The target was the ribonuclease P protein component.

Target sequence: MQKRHRLGSQKRISQIHRQGQSAANGLLVVRLLPNDLDHNRYCFVVGKRVGKAVVRNKVKRRLRDAVRNADTAPGWDTIFIARRGAGEADFNRLRMATQNLMRRTPLGGPGDVSSQKPAHLDGTA

Starting nanobody, numbered sequentially along the chain: QLQLVESGGGLVQAGGSMRLSCAASRNDGIYGIGWHRQAPGKQRELVAKILSGYIYYADSVKGRFTISRDNTKNTVYLQMNSLKVEDTAVYYCAAINWRLRRMYWGQGTQVTVSS

Structure prediction before any mutation:
């Protein structure tokens, strides 16, 4: 993942934990806040409960790949947190879990908001 | 070409109120729109933003500032109440095009809060 897309500031990471929107599924938790950029930044947290170092590094790499290849809405700082079961999940399960959270958060873009369109404005958006 | 035009800035006494407006020339492709400010000698900071229906406020302005949008006029407003001298800055309207992943900026409007 390119350097411009990495969250490095511990102060910012702490802010996202305190104030960010949240969503979760069986494998992952996500927290996010708007940023002041025209692109997204990410942090991936894979704790010891997920497994030994080799497993944790593999999970982290797979999450980065899933996010890098996804079509995400810009302007968000996002923390992905692996849950215990992520160490046993194959890549397809991790990728699908990642996509699920993206659709359930603003990372999925305006499509999820458009489901509540005002009455008969099919020419809008 | 998206153009953003701010209005409503000026001089106000501390404790006062002011409303900024940002008119967008187009609405297509705008994913997020909001306000940034830059005080003299400081870095530009995000003040408030509407992004895919979600609203964000900087901690320094929560409870005092309100962002709103009038989609019929392609206009975003920033209502600023209980103004403080430290709110003095140039305020910029900014928008994000979601397909191009690009930010567009207005020219800025000066807000000066006197004690």
């Amino acid at each position: 993942m390119q350097k411009r897309h990495r969250l490095g500031s511990q102060k910012r990471i702490s802010q996202i934990h305190r104030q960010g929107q949240s969503a979760a599924n069986g494998l992952l938790v996500v927290r996010l806040l708007p940023n002041d950029l025209d692109h997204n930044r990410y942090c991936f947290v894979v704790g010891k409960r997920v497994g030994k170092a080799v497993v944790r590094n593999k999970v982290k790499r797979r999450l980065r790949d899933a996010v890098r290849n996804a079509d995400t809405a810009p302007g968000w700082d996002t923390i992905f947190i692996a849950r215990r079961g992520a160490g046993e999940a194959d890549f397809n399960r991790l990728r699908m879990a990642t996509q699920n959270l993206m659709r359930r958060t603003p990372l999925g873009g305006p499509g999820d908001v458009s489901s509540q369109k005002p009455a008969h404005l099919d020419g809008t958006a | 070409q998206l153009q953003l035009v701010e209005s409503g800035g000026g001089l106000v006494q501390a404790g006062g109120s002011m409303r900024l407006s940002c008119a967008a020339s187009r609405n297509d492709g705008i994913y997020g729109i909001g306000w940034h400010r830059q005080a003299p000698g400081k870095q530009r900071e995000l003040v408030a933003k509407i992004l895919s229906g979600y609203i964000y406020y900087a901690d320094s302005v929560k409870g005092r500032f309100t962002i709103s949008r009038d989609n019929t006029k392609n206009t975003v407003y920033l209502q600023m109440n209980s103004l403080k001298v430290e709110d003095t800055a140039v305020y910029y309207c900014a928008a994000i095009n979601w397909r191009l992943r690009r930010m567009y900026w207005g020219q800025g409007t000066q807000v000066t809060v006197s004690s």

Nothing was assayed, and all structures and effects on binding were a model's predictions.

## Trial 1

With p.Ser52Gly in CDR2 and p.Trp98Tyr in CDR3, computed binding went up. The binder's Ser52 had only grazed the target, and glycine made no lasting contact. Trp98 had rested on target Pro74, whereas tyrosine also reached Ala73, Gly109 and Pro110. Its ring plausibly suited these small loop residues, although neither mutation was tested alone. Both were kept.

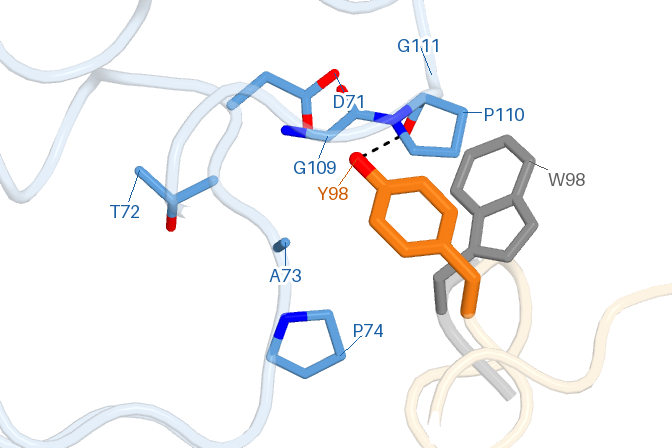
The p.Trp98Tyr site, with the old side chain gray, the new one orange and target residues, including Pro74 and Pro110, blue. Throughout, dashed lines are the polar contacts of just the one model drawn; the description keeps to bonds found in a majority of the models.

## Trial 2

Adding p.Ile96Leu in CDR3 sent computed binding up. Isoleucine had touched target Pro74; leucine kept that contact and added Asp38 as the pose shifted. The two side chains are equal in size, but leucine branches farther from the backbone, which probably fitted the space between these target loops better. This became the best design so far.

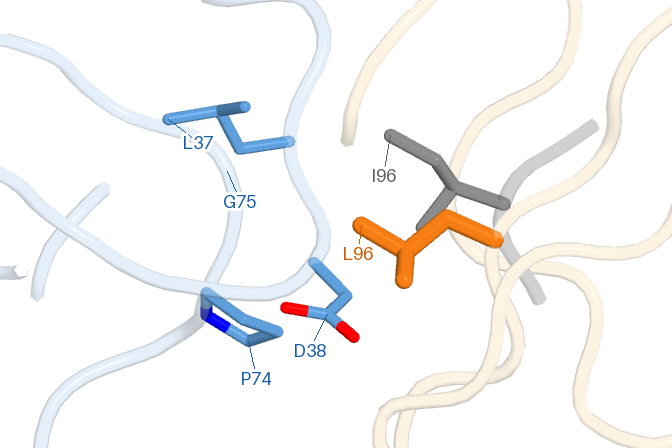
The p.Ile96Leu site beside target Asp38 and Pro74.

## Trial 3

The combination p.Leu51Gln, p.Tyr54Ser and p.Leu96Trp drove computed binding far down. In CDR2, Leu51 and Tyr54 had both covered target Pro34 and Trp76, but the variant could not be placed reliably. Polar replacements may have suited that hydrophobic patch poorly, or tryptophan may have crowded the binder's position 96.

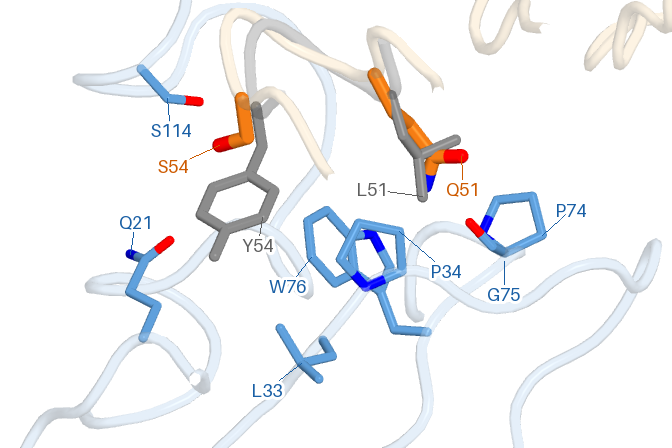
Mutations p.Tyr54Ser and p.Leu51Gln, laid onto the earlier pose near target Pro34 and Trp76.

## Trial 4

After p.Tyr31Phe in CDR1 with p.Arg101His and p.Met103Arg in CDR3, computed binding went down sharply. The binder's Tyr31 had hydrogen-bonded to target Trp76 and its Arg101 to the backbone of target Thr72, while Met103 had lain against target Asp38. No dependable pose emerged. Phenylalanine lacks tyrosine's hydrogen-bonding hydroxyl, but its share of the loss could not be separated.

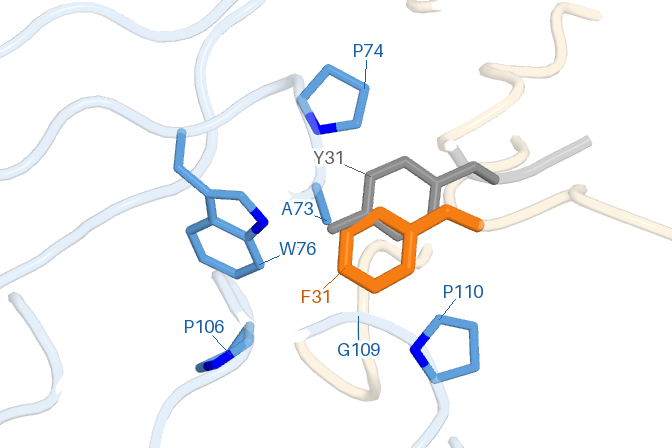
The p.Tyr31Phe site near target Pro74 and Trp76.

## Trial 5

Together, the CDR2 mutations p.Leu51Trp, p.Tyr54Met and p.Tyr57Ser took computed binding far down and left the pose uncertain. The binder's Tyr57 had made no stable target contact. The other replacements may have disturbed packing over target Pro34 and Trp76, particularly through tryptophan's bulk, although serine could have altered the nanobody's own structure.

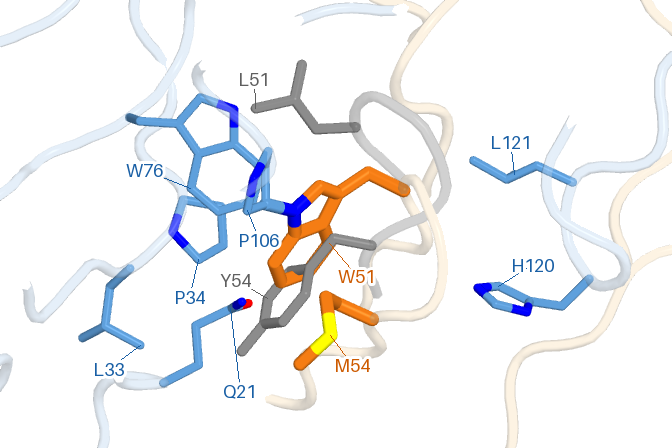
Mutations p.Tyr54Met and p.Leu51Trp near target Leu33, Pro34 and Trp76.

## Trial 6

With p.Leu51Val alone, computed binding went down. Leucine had spanned target Pro34, Gly75 and Trp76, whereas valine no longer reached Gly75. Since both side chains are hydrophobic, the result suggested that length and shape also mattered here. The binder kept Leu51.

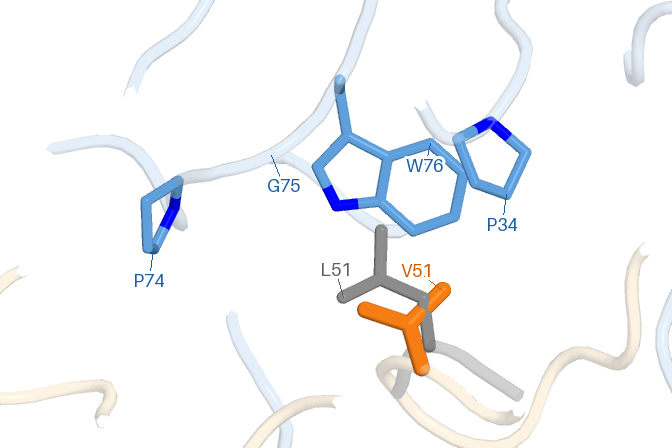
The p.Leu51Val site beside target Pro34, Gly75 and Trp76.

## Trial 7

Combining p.Tyr54Phe, p.Tyr56Phe and p.Leu96Ser brought computed binding steeply down, with no trustworthy placement. Both CDR2 tyrosines had touched target Leu33 and Pro34, and Tyr56 had hydrogen-bonded to target Gln15. Removing that hydroxyl was one plausible cost. Another was putting a small, polar serine where leucine had bridged target Asp38 and Pro74.

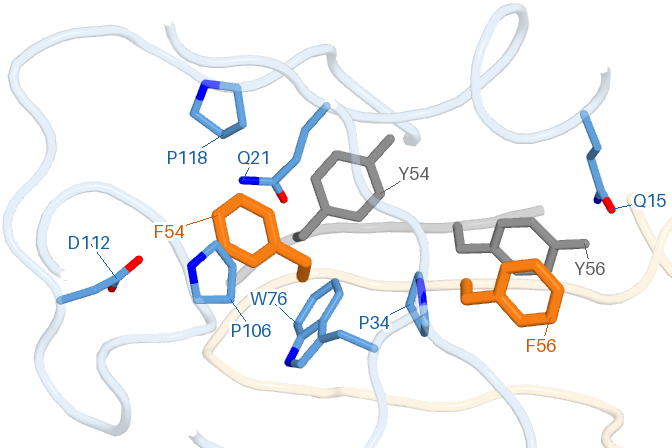
Mutations p.Tyr54Phe and p.Tyr56Phe near target Gln15, Pro34 and Trp76.

## Trial 8

The single mutation p.Tyr54Leu moved computed binding down. The pose shifted, and leucine met Ala119 and Leu121 near the target's C terminus instead of Leu33, Pro34 and Trp76. Contact with the chain's end was probably a poor substitute for packing against those strands.

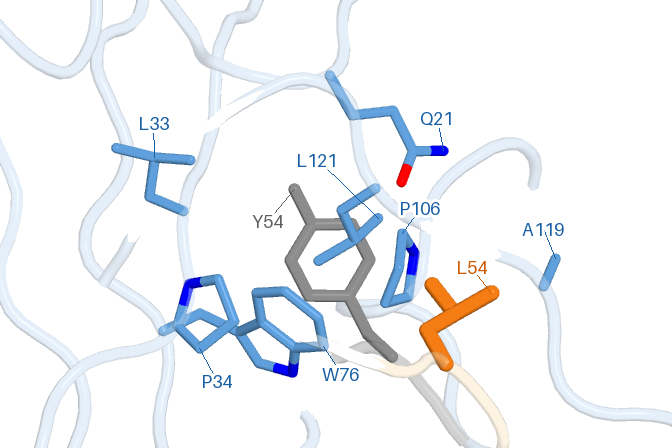
The p.Tyr54Leu site with target Pro34, Trp76, Ala119 and Leu121.

## Trial 9

Under p.Leu51Ile, p.Gly52Leu and p.Tyr54Phe, computed binding stayed about level. Isoleucine lost target Gly75, and phenylalanine kept target Trp76 while exchanging Leu33 and Pro34 for Gln21. Unlike glycine, Leu52 reached target Pro106, Gly109 and Pro110. The binder's Tyr31 also gained a hydrogen bond to the backbone of target Pro74 but left Ala73 and Pro110. Gains and losses may have cancelled, and the mutations were not kept.

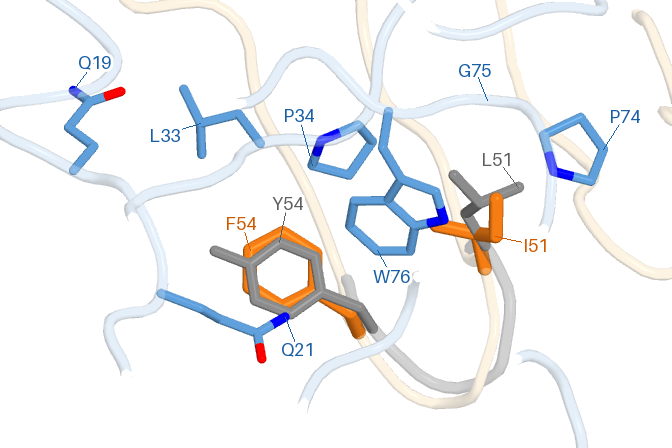
Mutations p.Tyr54Phe and p.Leu51Ile near target Gln21, Pro34 and Trp76.

## Trial 10

When p.Leu51Thr, p.Gly52Tyr and p.Leu96Glu were introduced, computed binding went far down. With the pose unresolved, only the old contacts offered clues. Glutamate would have placed a negative charge near target Asp38, inviting repulsion, while threonine would have offered less hydrophobic surface to target Pro34 and Trp76.

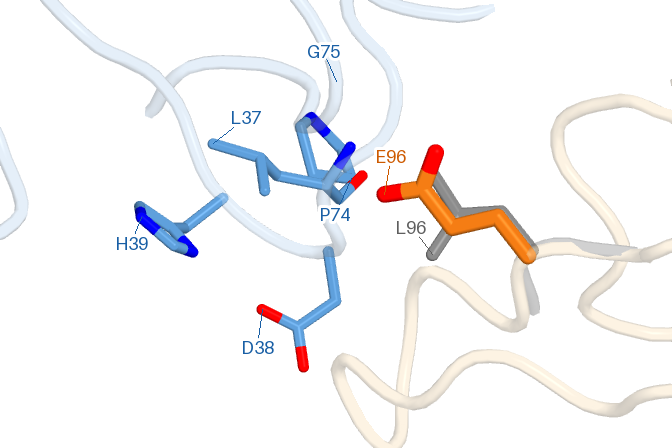
Mutation p.Leu96Glu, laid onto the earlier pose beside target Asp38 and Pro74.

## Trial 11

With p.Gly32Ala in CDR1 and p.Leu96Ile and p.Asn97Glu in CDR3, computed binding went down heavily, and no convincing complex was predicted. Restoring isoleucine reversed the favorable mutation of trial 2. The binder's Gly32 and Asn97 had lacked steady target contacts, so any further cost was unexplained by the old interface.

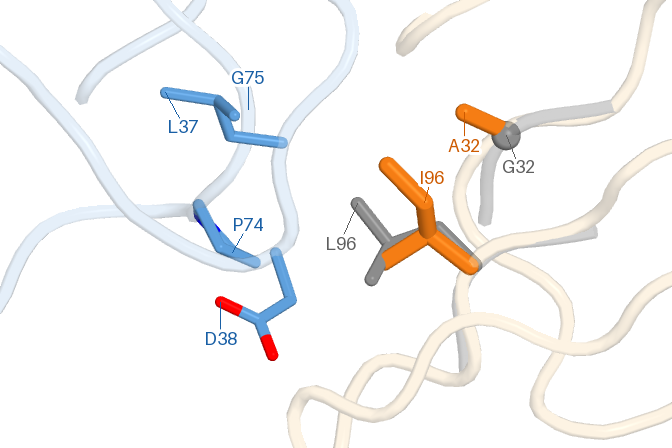
Mutations p.Leu96Ile and p.Gly32Ala, laid onto the earlier pose near target Asp38 and Pro74.

## Trial 12

The CDR2 set p.Lys49Val, p.Gly52Asp and p.Gly53Ala sent computed binding down. Lysine's hydrogen bond to the backbone of target Asn35 gave way to valine packing against Pro34. Aspartate touched target Pro110, while alanine, like the glycine before it, found no regular partner. As the pose shifted, binder Leu46 and Met103 lost target Asp36 and Asp38, respectively. The new contacts apparently did not repay a looser hold on that loop.

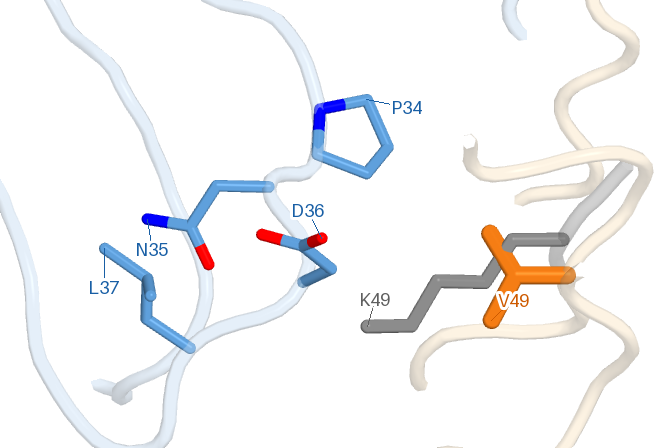
The p.Lys49Val site beside target Pro34, Asn35 and Asp36.

## Trial 13

Pairing p.Leu51Tyr with p.Tyr54Asp pushed computed binding far down, leaving the binder's placement in doubt. Both old side chains had covered target Pro34 and Trp76. Burying a charged aspartate there would probably be costly, and tyrosine may have been too large for leucine's place.

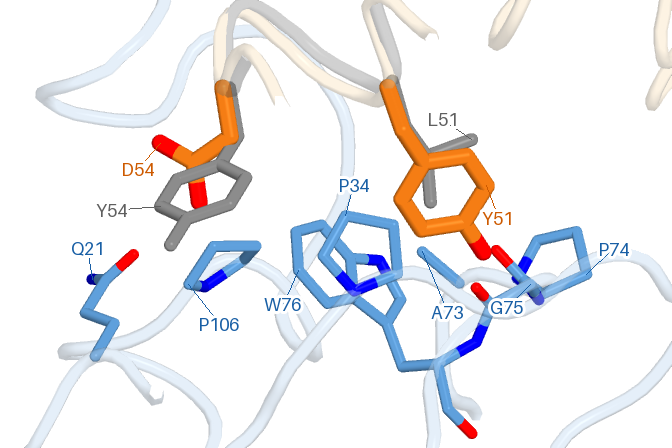
Mutations p.Tyr54Asp and p.Leu51Tyr, laid onto the earlier pose near target Pro34 and Trp76.

## Trial 14

With p.Tyr54Val, p.Asn97His and p.Arg102Lys, computed binding went up. The pose shifted, and valine retained target Pro34 and Trp76 while giving up Leu33. CDR3 positions 97 and 102 had no persistent target contact before or after. An aromatic ring thus appeared dispensable at binder position 54, but the contacts did not explain the gain. All three mutations entered the best design so far.

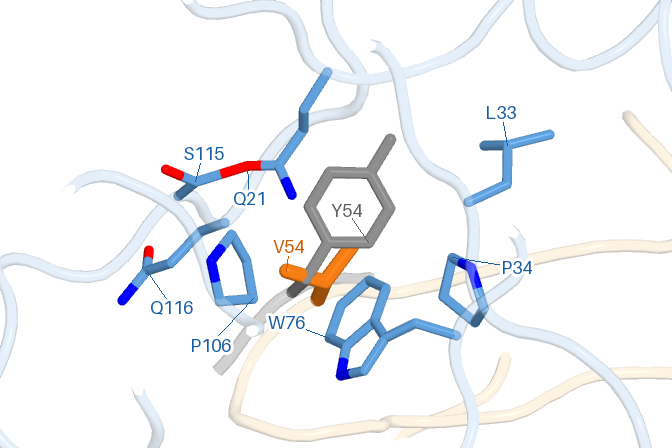
The p.Tyr54Val site beside target Leu33, Pro34 and Trp76.

## Trial 15

On its own, p.Leu51Pro took computed binding far down. Leucine had packed against target Pro34, Gly75 and Trp76, but proline yielded no reliable pose. It has less reach, restricts the backbone and lacks an amide hydrogen, so it may have both removed packing and distorted CDR2.

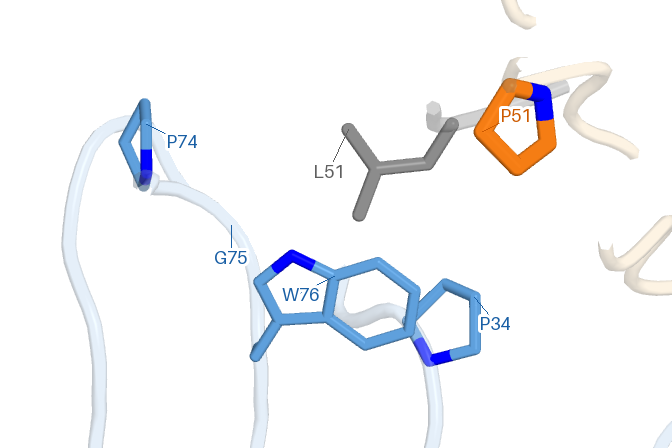
Mutation p.Leu51Pro, laid onto the earlier pose near target Pro34, Gly75 and Trp76.

## Trial 16

Following p.Leu51Ile, p.Leu96Ile and p.Tyr98Trp, computed binding went down sharply. In the binder, Ile51 kept leucine's partners, Ile96 lost target Asp38, and Trp98 exchanged target Gly109 for Thr72. The shifted pose broke the hydrogen bond from binder Tyr56 to target Gln15 and the salt bridge from binder Asp59 to target Arg18, although binder Tyr31 gained a hydrogen bond to the backbone of target Pro106. Reverting both CDR3 positions plausibly contributed, consistent with trials 1 and 2.

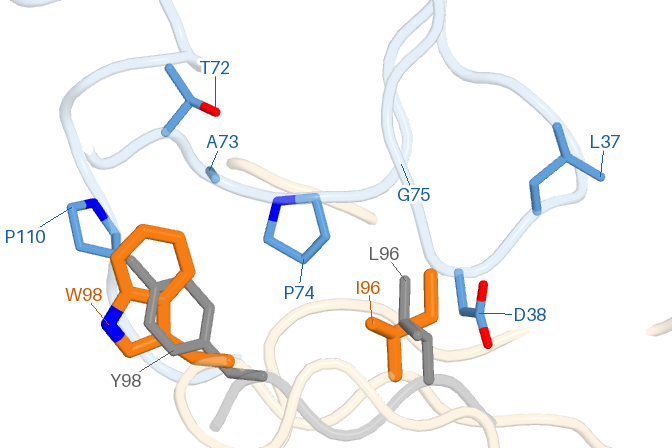
Mutations p.Tyr98Trp and p.Leu96Ile near target Asp38, Pro74 and Pro110.

## Trial 17

Tested alone, p.Met103Arg drove computed binding far down. Methionine had lain against target Asp38, so arginine might have been expected to form a salt bridge, yet no credible pose resulted. The site perhaps needed methionine's flexible, nonpolar packing and could not accommodate a larger charged group.

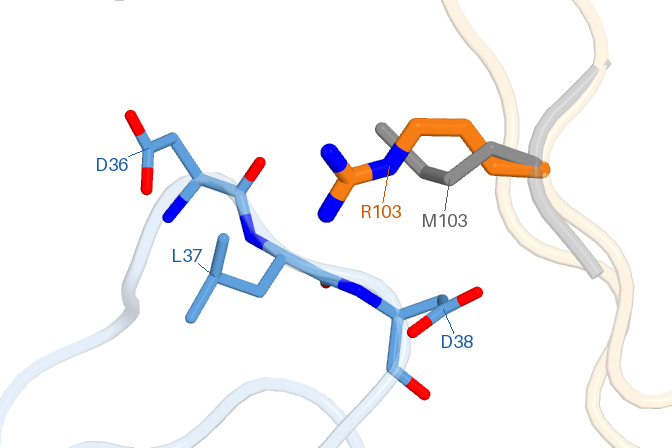
Mutation p.Met103Arg, laid onto the earlier pose beside target Asp36, Leu37 and Asp38.

## Trial 18

With only p.Arg101His, computed binding went steeply down. Histidine still touched target Pro74 but lost arginine's salt bridge to Asp71 and hydrogen bond to the Thr72 backbone, probably because it is shorter and mostly uncharged. Framework residues His36 and Asp59 also lost target Asp36 and Arg18, respectively. A new hydrogen bond from binder Tyr31 to the backbone of target Pro106 did not compensate.

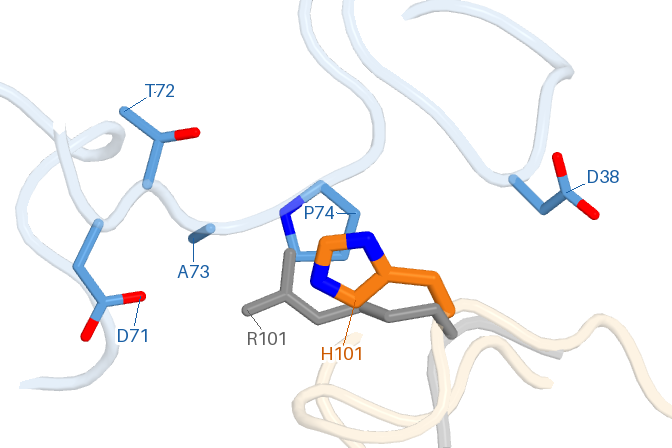
The p.Arg101His site beside target Asp71, Thr72 and Pro74.

## The resulting design

The best design overall came from trial 14 and carried p.Ser52Gly, p.Tyr54Val, p.Ile96Leu, p.Asn97His, p.Trp98Tyr and p.Arg102Lys. Relative to the start, computed binding had gone far up, and the interface was predicted with confidence.

Final sequence: QLQLVESGGGLVQAGGSMRLSCAASRNDGIYGIGWHRQAPGKQRELVAKILGGVIYYADSVKGRFTISRDNTKNTVYLQMNSLKVEDTAVYYCAALHYRLRKMYWGQGTQVTVSS

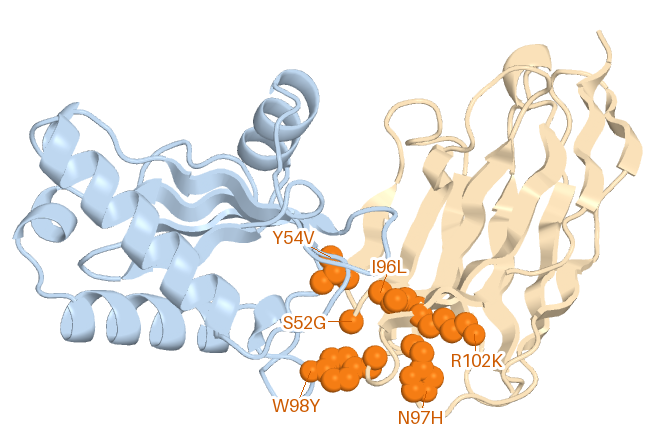
The final complex, with the target pale blue, the binder pale orange and side chains differing from the start as orange spheres.

The predictions favored a binder that covered two neighboring, largely nonpolar target patches. At target Pro34 and Trp76, they preferred leucine at binder position 51 and accepted valine or an aromatic ring at 54, though leucine there fared worse. Around target Pro74, they favored leucine at binder position 96 and arginine at 101, which also reached target Asp71 and Thr72. Tyrosine at 98 was supported only in combination. Against target Asp38, methionine at binder position 103 was strongly preferred to arginine.

Hydrogen bonds from binder Tyr31, Lys49, Tyr56 and Lys62 and the salt bridge from Asp59 accompanied this packing, although none was tested in isolation. The clearest things to avoid in the binder, according to the predictions, were valine or proline at 51, histidine at 101 and arginine at 103. Combinations placing polar or charged residues in the hydrophobic positions 51, 54 or 96, or large rings at 51 or 96, were also consistently disfavored.